Target, a carboxymuconolactone decarboxylase family protein from Nonomuraea africana: MFGGRPPVEQIALLVAQENGCTYCVSAHTLRGSRMGLTAEELLRTRAAQDDDVHVGAVLALTQAIVRTAGRVDSAALATARAAGVTDEEVAEIVAHIALNTLSNYFSHVAEPDLDFPEVSA

Starting binder, a nanobody (VHH): QVQLVETGGGLVQAGGSLRLSCAASGNITHFDSMGWYRQAPGKQRELVAAITEGGRANYADSVQGRFTISRDNAKNAVYLQMNSLTPEDTAVYFCNALYWYYGIHEVLREYWGQGTQVTVSS

A model of the two together, with the target as the first chain:
């Protein structure tokens, strides 16, 4: 599974970005900063990038899965695997996309009040 | 309802130490993250230190090695030990807590204390 808590939070932030959920992007940006991600790292995460090769590959695959609704081509999967993304990590990425999309859609419908700094998706 | 109450601020000479404490009261028994922000006159509020429920701590570069954050989850309290203080540490220090609800709709709530003044004289 993913070695550190930031990659899970980075997946959540990226999914929120891809689904256009400003509340979710704002919440995950704040949570990520409290976990030690810098403002620059958070911005790069929203662009599916990270200077760590493995984390960057996780984020790139996450974005590809969201944008294709899971219909990623074999080249995208091969690229992720070459960067060390395991089959277990692919399954975990899919699970986190599903969980975060559920939460993003509820936030769209519920329109919760934003009591912390806004970060537009 | 949640209230965060800070104690331990005050006036101290440069090179000295202070220990800030913050306890949460109310109907929430756990927080995803607790921490301290500070705001000096004419400056933007900045995160000083934060600590997760699992104990992972993060510090601003300007305080790394001088400040230590800790928390007592049973008491819903967070502490900031501030050593080797300099006049640049003068600010209002705010206790902060994040509550993250993990139901089918993940919701974040941010809570603030009223702040405590720390003044470091030369």

The site is mostly helical. One target helix presents Y23, C24, A27, H28, L30 and the arginines R31 and R34, and ends at M35 and G36. A second helical stretch runs from L99 to S107, followed by a loop bearing D115 and F116. The starting nanobody reaches all these regions through CDR3, while CDR1, CDR2 and framework residue L47 gather around target R31 to G36. Numbering is sequential along each chain and follows no antibody scheme. All structures, gains, losses and ties described here are computed estimates, not measurements.

The first design carries E106P in CDR3 and ranks worse than the starting nanobody, which serves as the parent sequence until a design surpasses it. Binder E106 rests against target S103 and hydrogen-bonds to it through the backbone. Proline keeps the contact but loses the bond, and binder Y102 also loses its hydrogen bond to target R31. Proline has no amide hydrogen and restricts backbone geometry, either of which could unsettle this part of the loop.

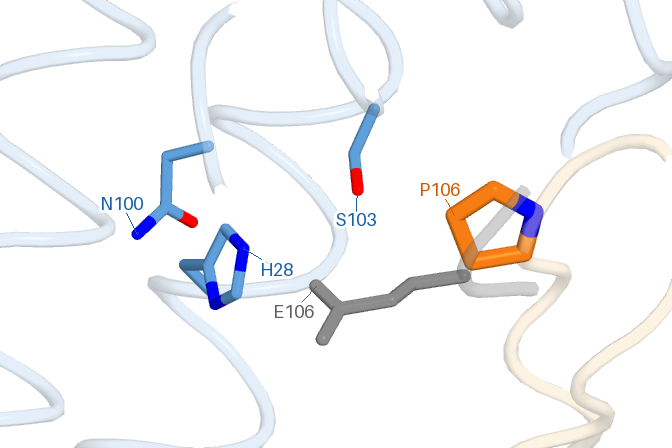
E106P beside target H28, N100 and S103, with the old side chain in gray, the new one in orange and target residues in blue. In every panel, a dashed line is a polar contact in that particular model; a bond that most other predictions lack is treated as absent in the text.

N58Y, in CDR2, comes out far behind in the prediction. Binder N58 hydrogen-bonds to the backbone of target R34 and lies against G36, whereas tyrosine retains only the G36 contact. The bond from neighboring binder R56 to the backbone of target M35 also disappears, as do bonds from CDR3 to target R31 and S107. The ring may be too bulky for a close approach to the end of the helix.

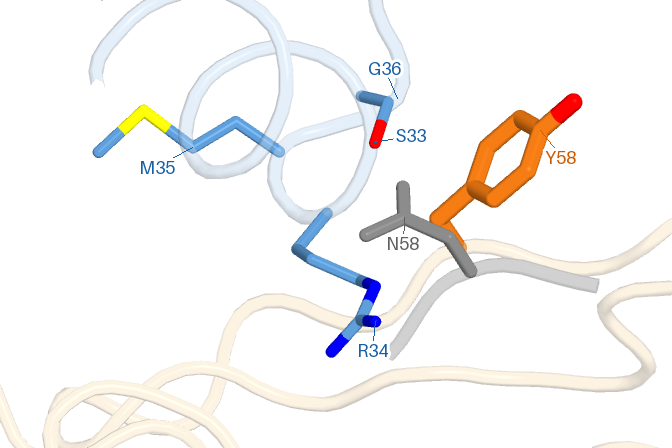
N58Y with target S33, R34, M35 and G36.

With W100F in CDR3, the design ranks better. Tryptophan spans target A27, H28 and R31, while the smaller phenylalanine covers only H28 and R31. Around it, binder Y102 exchanges its hydrogen bond to target R31 for one to target N100, and binder E106 gains contact with target C24 and H28, although binder H105 loses its bond to target S107. The smaller ring plausibly lets the loop settle more favorably against the helices. This design becomes the parent sequence.

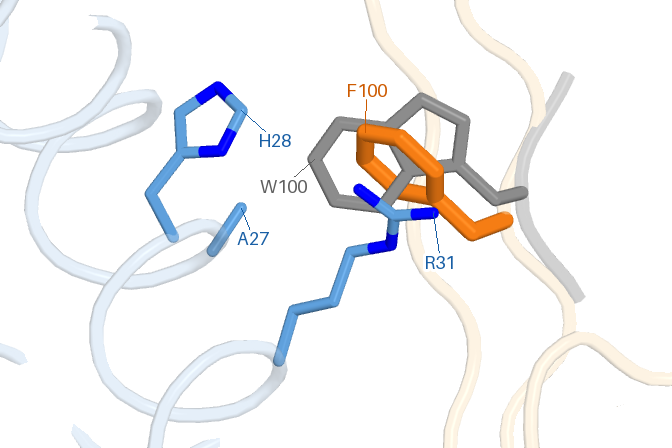
W100F with target A27, H28 and R31.

The CDR1 mutation D32E is inferior by the score. Both aspartate and glutamate lie against target R31 and form a salt bridge with it, so the contacts do not explain the result. One possibility is that the longer, more flexible side chain costs more to hold in place for the same charge pairing.

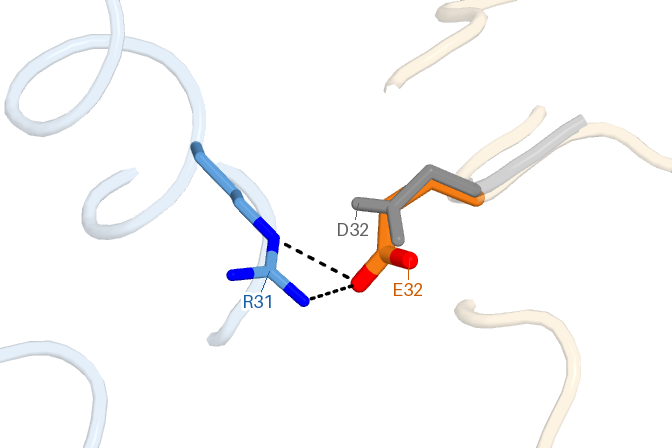
D32E next to target R31.

N96W, at the base of CDR3, is predicted to destabilize the complex. The hydrogen bond from binder N96 to target R34 gives way to indole packing against R34 and M35. Binder S33 and A50 no longer press against R34, and binder Y37 and N58 form new bonds to the target backbone. The large ring appears to rearrange the pocket around the arginine without making up for what it displaces.

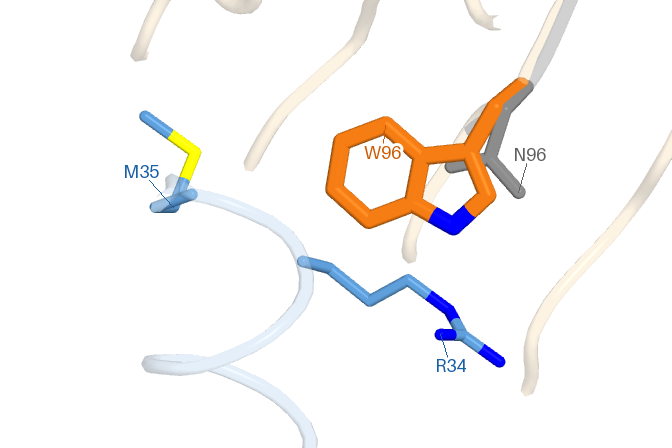
N96W with target R34 and M35, the previous binder superposed on the new pose.

The CDR3 pair H105Y/E110Q comes out ahead in the prediction. Tyrosine at binder position 105 lies against target F106, as histidine does in the parent sequence. At binder position 110, a salt bridge to target R34 is replaced by glutamine contact with target L30. Binder L47 also regains contact with target R34, and binder Y102 adds packing against target N100. Giving up a salt bridge can be affordable because charged groups are costly to desolvate, but this design alone cannot assign the gain to either mutation. Both are carried forward.

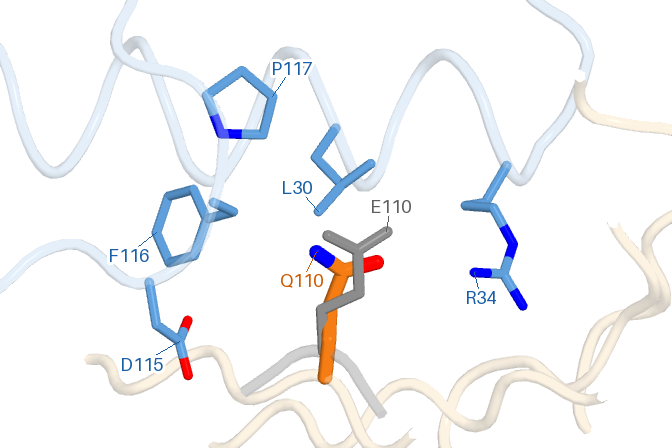
E110Q with target L30, R34, D115, F116 and P117.

E106I ranks level with the parent sequence. Here binder E106 touches target C24 and H28 and hydrogen-bonds to H28. Isoleucine gives up that bond but extends the packing to target Y23 and S103, and the backbone of binder G103 gains a bond to target S103. The wider contact may offset the lost polar interaction. Glutamate is retained.

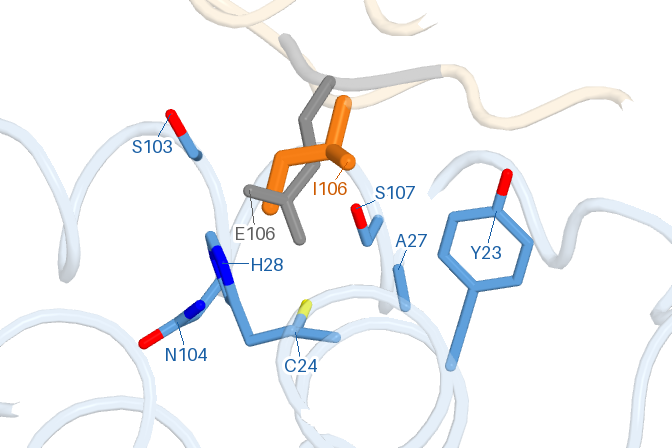
E106I among target residues including Y23, C24, H28 and S103.

Combining mutations in CDR1 and CDR3, S33Y/F100D ranks far worse. In the parent sequence, binder S33 touches and hydrogen-bonds to target R34, and binder F100 covers target H28 and R31. The mutant cannot be placed reliably on the target, so its contacts are unknown. Tyrosine might crowd R34, and aspartate removes an aromatic surface even though its charge complements R31, but the two effects cannot be separated.

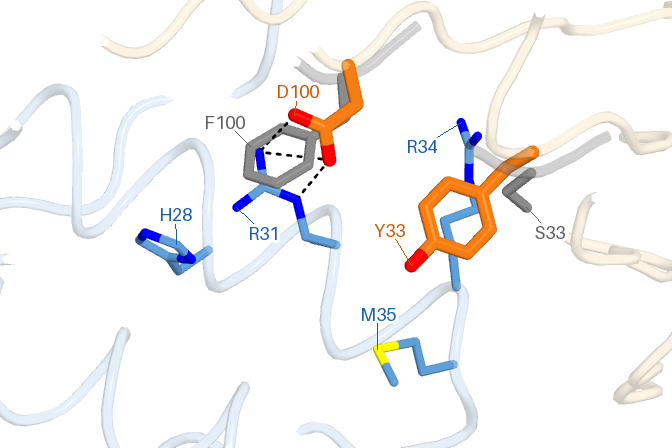
S33Y/F100D with target H28, R31, R34 and M35.

I104L leaves the ranking essentially unchanged. Binder I104 touches target L102, whereas leucine meets target F106. Nearby, binder Y105 gains contact with target Y23, while binder L108 loses its backbone hydrogen bond to that residue. Either aliphatic isomer seems able to find a nonpolar partner on this helix, and the parent sequence keeps isoleucine.

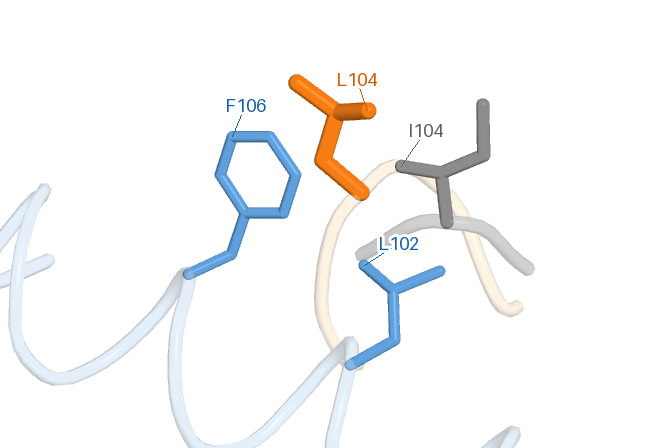
I104L with target L102 and F106.

The design bearing Y102Q is superior by the score. Binder Y102 lies against target H28, L99 and N100 and hydrogen-bonds to N100. Glutamine keeps the L99 contact and the N100 bond and adds a bond to target S103, although binder I104 loses touch with target L102. A flexible amide, able both to donate and to accept hydrogen bonds, probably suits this polar patch better than a large ring does. Y102Q joins the parent sequence.

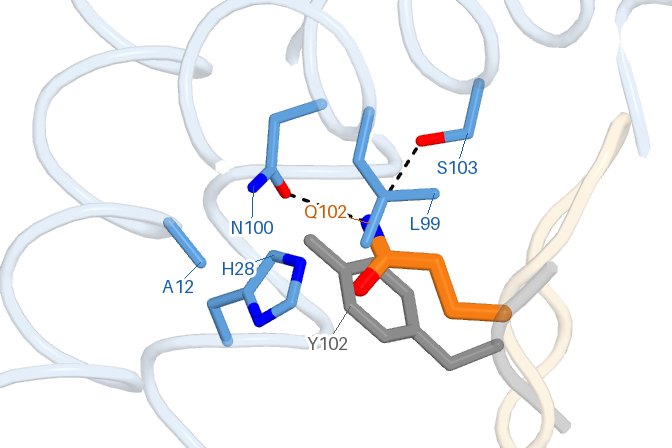
Y102Q with target A12, H28, L99, N100 and S103.

In CDR2, R56Q is neutral in the prediction. By this stage binder R56 only grazes target M35, and glutamine makes no persistent contact with the target. Neither the length nor the charge of the arginine appears to contribute much at this edge of the interface. The mutation is not adopted.

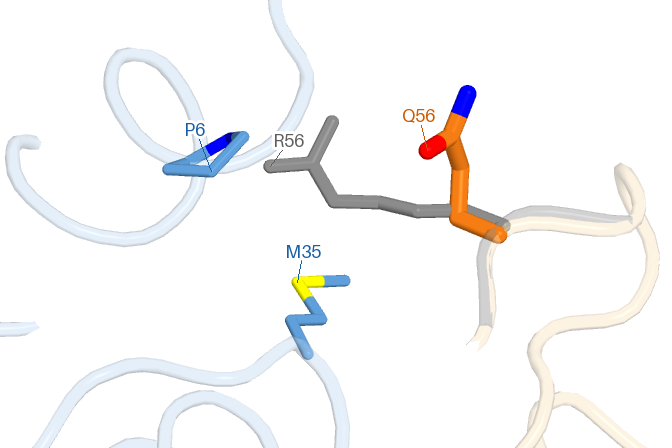
R56Q near target P6 and M35.

Y105H, which restores the starting residue, ties with the parent sequence. Either ring lies against target F106, while binder E106 shifts some packing from target S103 to H28. The tie suggests that E110Q supplies most of the earlier gain from H105Y/E110Q, with the caveat that the background now also contains Y102Q. Tyrosine stays.

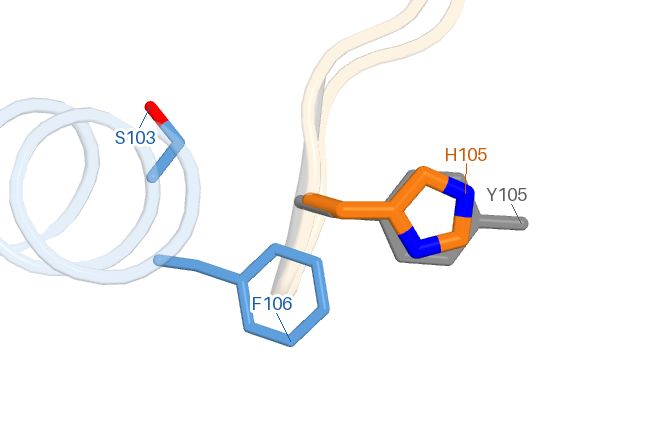
Y105H with target S103 and F106.

The double reversion F100W/Q102Y falls far behind in the prediction. Tryptophan again reaches target A27 as well as H28 and R31, but tyrosine only brushes R31, and the glutamine's interactions with target L99, N100 and S103 are gone. Binder E106 also loses its contact with target C24 and its bond to H28. Because binder Y102 can reach target N100 when paired with phenylalanine, the larger indole may be holding it away from that helix. The result agrees with the separate gains from W100F and Y102Q.

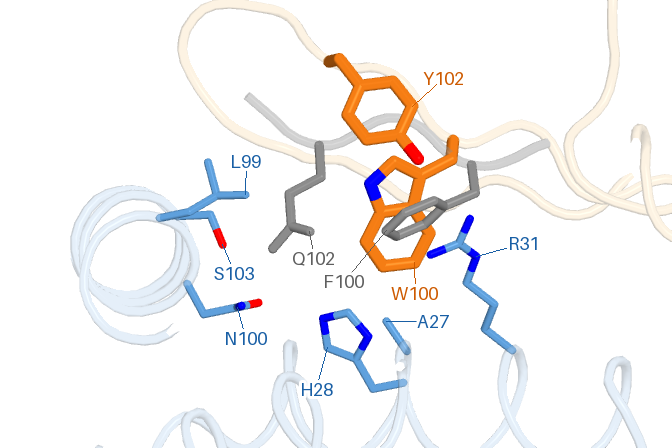
F100W/Q102Y with target A27, H28, R31, L99, N100 and S103.

R56F/N96L is predicted to destabilize the complex. Phenylalanine at binder position 56 trades a marginal contact with target M35 for packing against G4 and R5. Leucine at binder position 96 touches target R34 but cannot reproduce the asparagine's hydrogen bond. That arginine also loses its bond to binder S33 and its contact with L47, and engages binder Y37 instead. The parallel with N96W points to a disturbed R34 pocket, although a cost from R56F cannot be excluded.

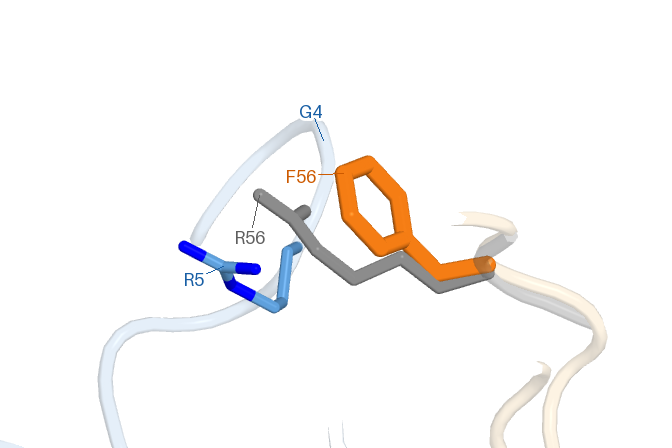
R56F with target G4 and R5, the previous binder superposed on the new pose.

F100M ranks worse than the parent sequence. Phenylalanine covers target H28 and R31, but methionine keeps only R31. Binder E106 gains packing against target H28 while losing it against C24 and S103, and binder L108 parts from target L30. A flexible thioether chain seems a poor substitute for a flat ring beside histidine and arginine, both of which carry planar groups.

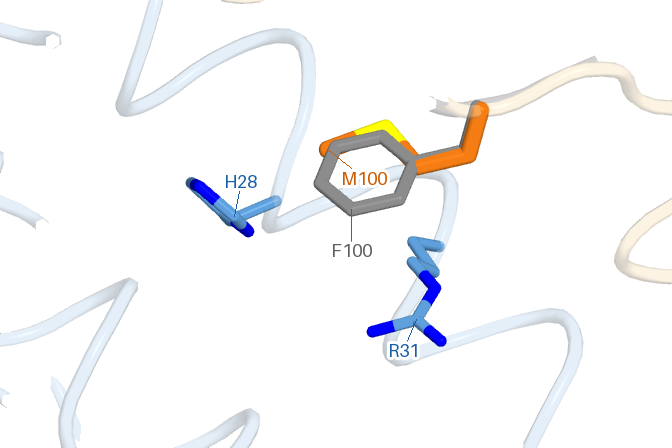
F100M with target H28 and R31.

At the same position, F100L is far inferior by the score. Leucine loses the ring's contact with target H28 and scarcely reaches R31, and binder Q102 no longer engages target L99, N100 or S103. Hydrophobicity alone therefore appears insufficient. Taken with the tryptophan and methionine variants, this suggests that a ring of phenylalanine's size both covers the helix and positions the following stretch of CDR3.

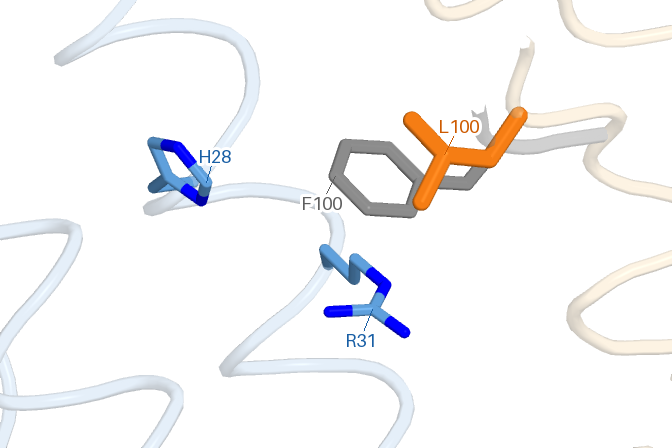
F100L beside target H28 and R31.

Q102G comes out behind in the prediction. Removing the side chain eliminates the packing against target L99 and the hydrogen bonds to N100 and S103, and glycine forms no lasting contact in their place. The loss supports a direct contribution from the glutamine, though added loop flexibility may also play a part.

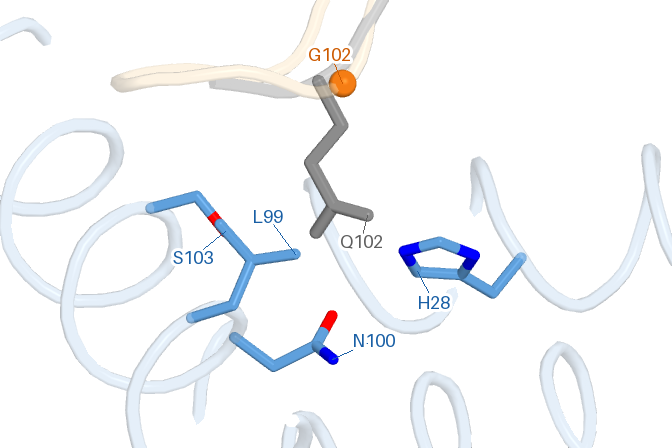
Q102G with target H28, L99, N100 and S103.

The best design overall carries W100F/Y102Q/H105Y/E110Q, all in CDR3. It ranks far better than the starting nanobody, and its interface is predicted with confidence.

Final sequence: QVQLVETGGGLVQAGGSLRLSCAASGNITHFDSMGWYRQAPGKQRELVAAITEGGRANYADSVQGRFTISRDNAKNAVYLQMNSLTPEDTAVYFCNALYFYQGIYEVLRQYWGQGTQVTVSS

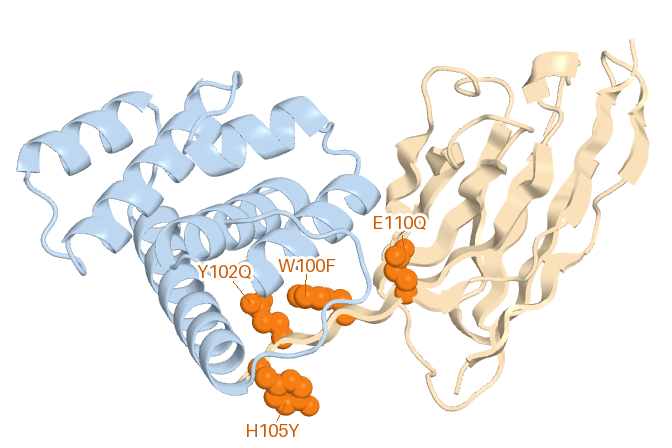
The whole final complex, with the target in pale blue, the binder in pale orange and the side chains that differ from the start as orange spheres.

Against this target, the predictions favor a binder that holds both R31 and R34 while CDR3 bridges the helices. Target R31 is best served by a short acidic side chain at binder position 32 and by phenylalanine at 100, which also covers target H28. Target R34 prefers the small polar partners S33 and N96, with binder L47, A50 and L98 packed around it and a compact N58 beside target G36. Glutamine at binder position 102 supplies hydrogen bonds to target N100 and S103, and neutral glutamine appears preferable to glutamate at 110. In the final model, binder L108 also lies against target A27, L30 and F116, and binder R109 pairs with target D115, although neither binder position is varied here.

The predictions leave some freedom elsewhere in the binder, accepting arginine or glutamine at 56, isoleucine or leucine at 104, histidine or tyrosine at 105, and glutamate or isoleucine at 106. They disfavor bulky replacements around target R34, a longer acid at binder position 32, tryptophan or a nonaromatic side chain at 100, glycine at 102 and proline at 106.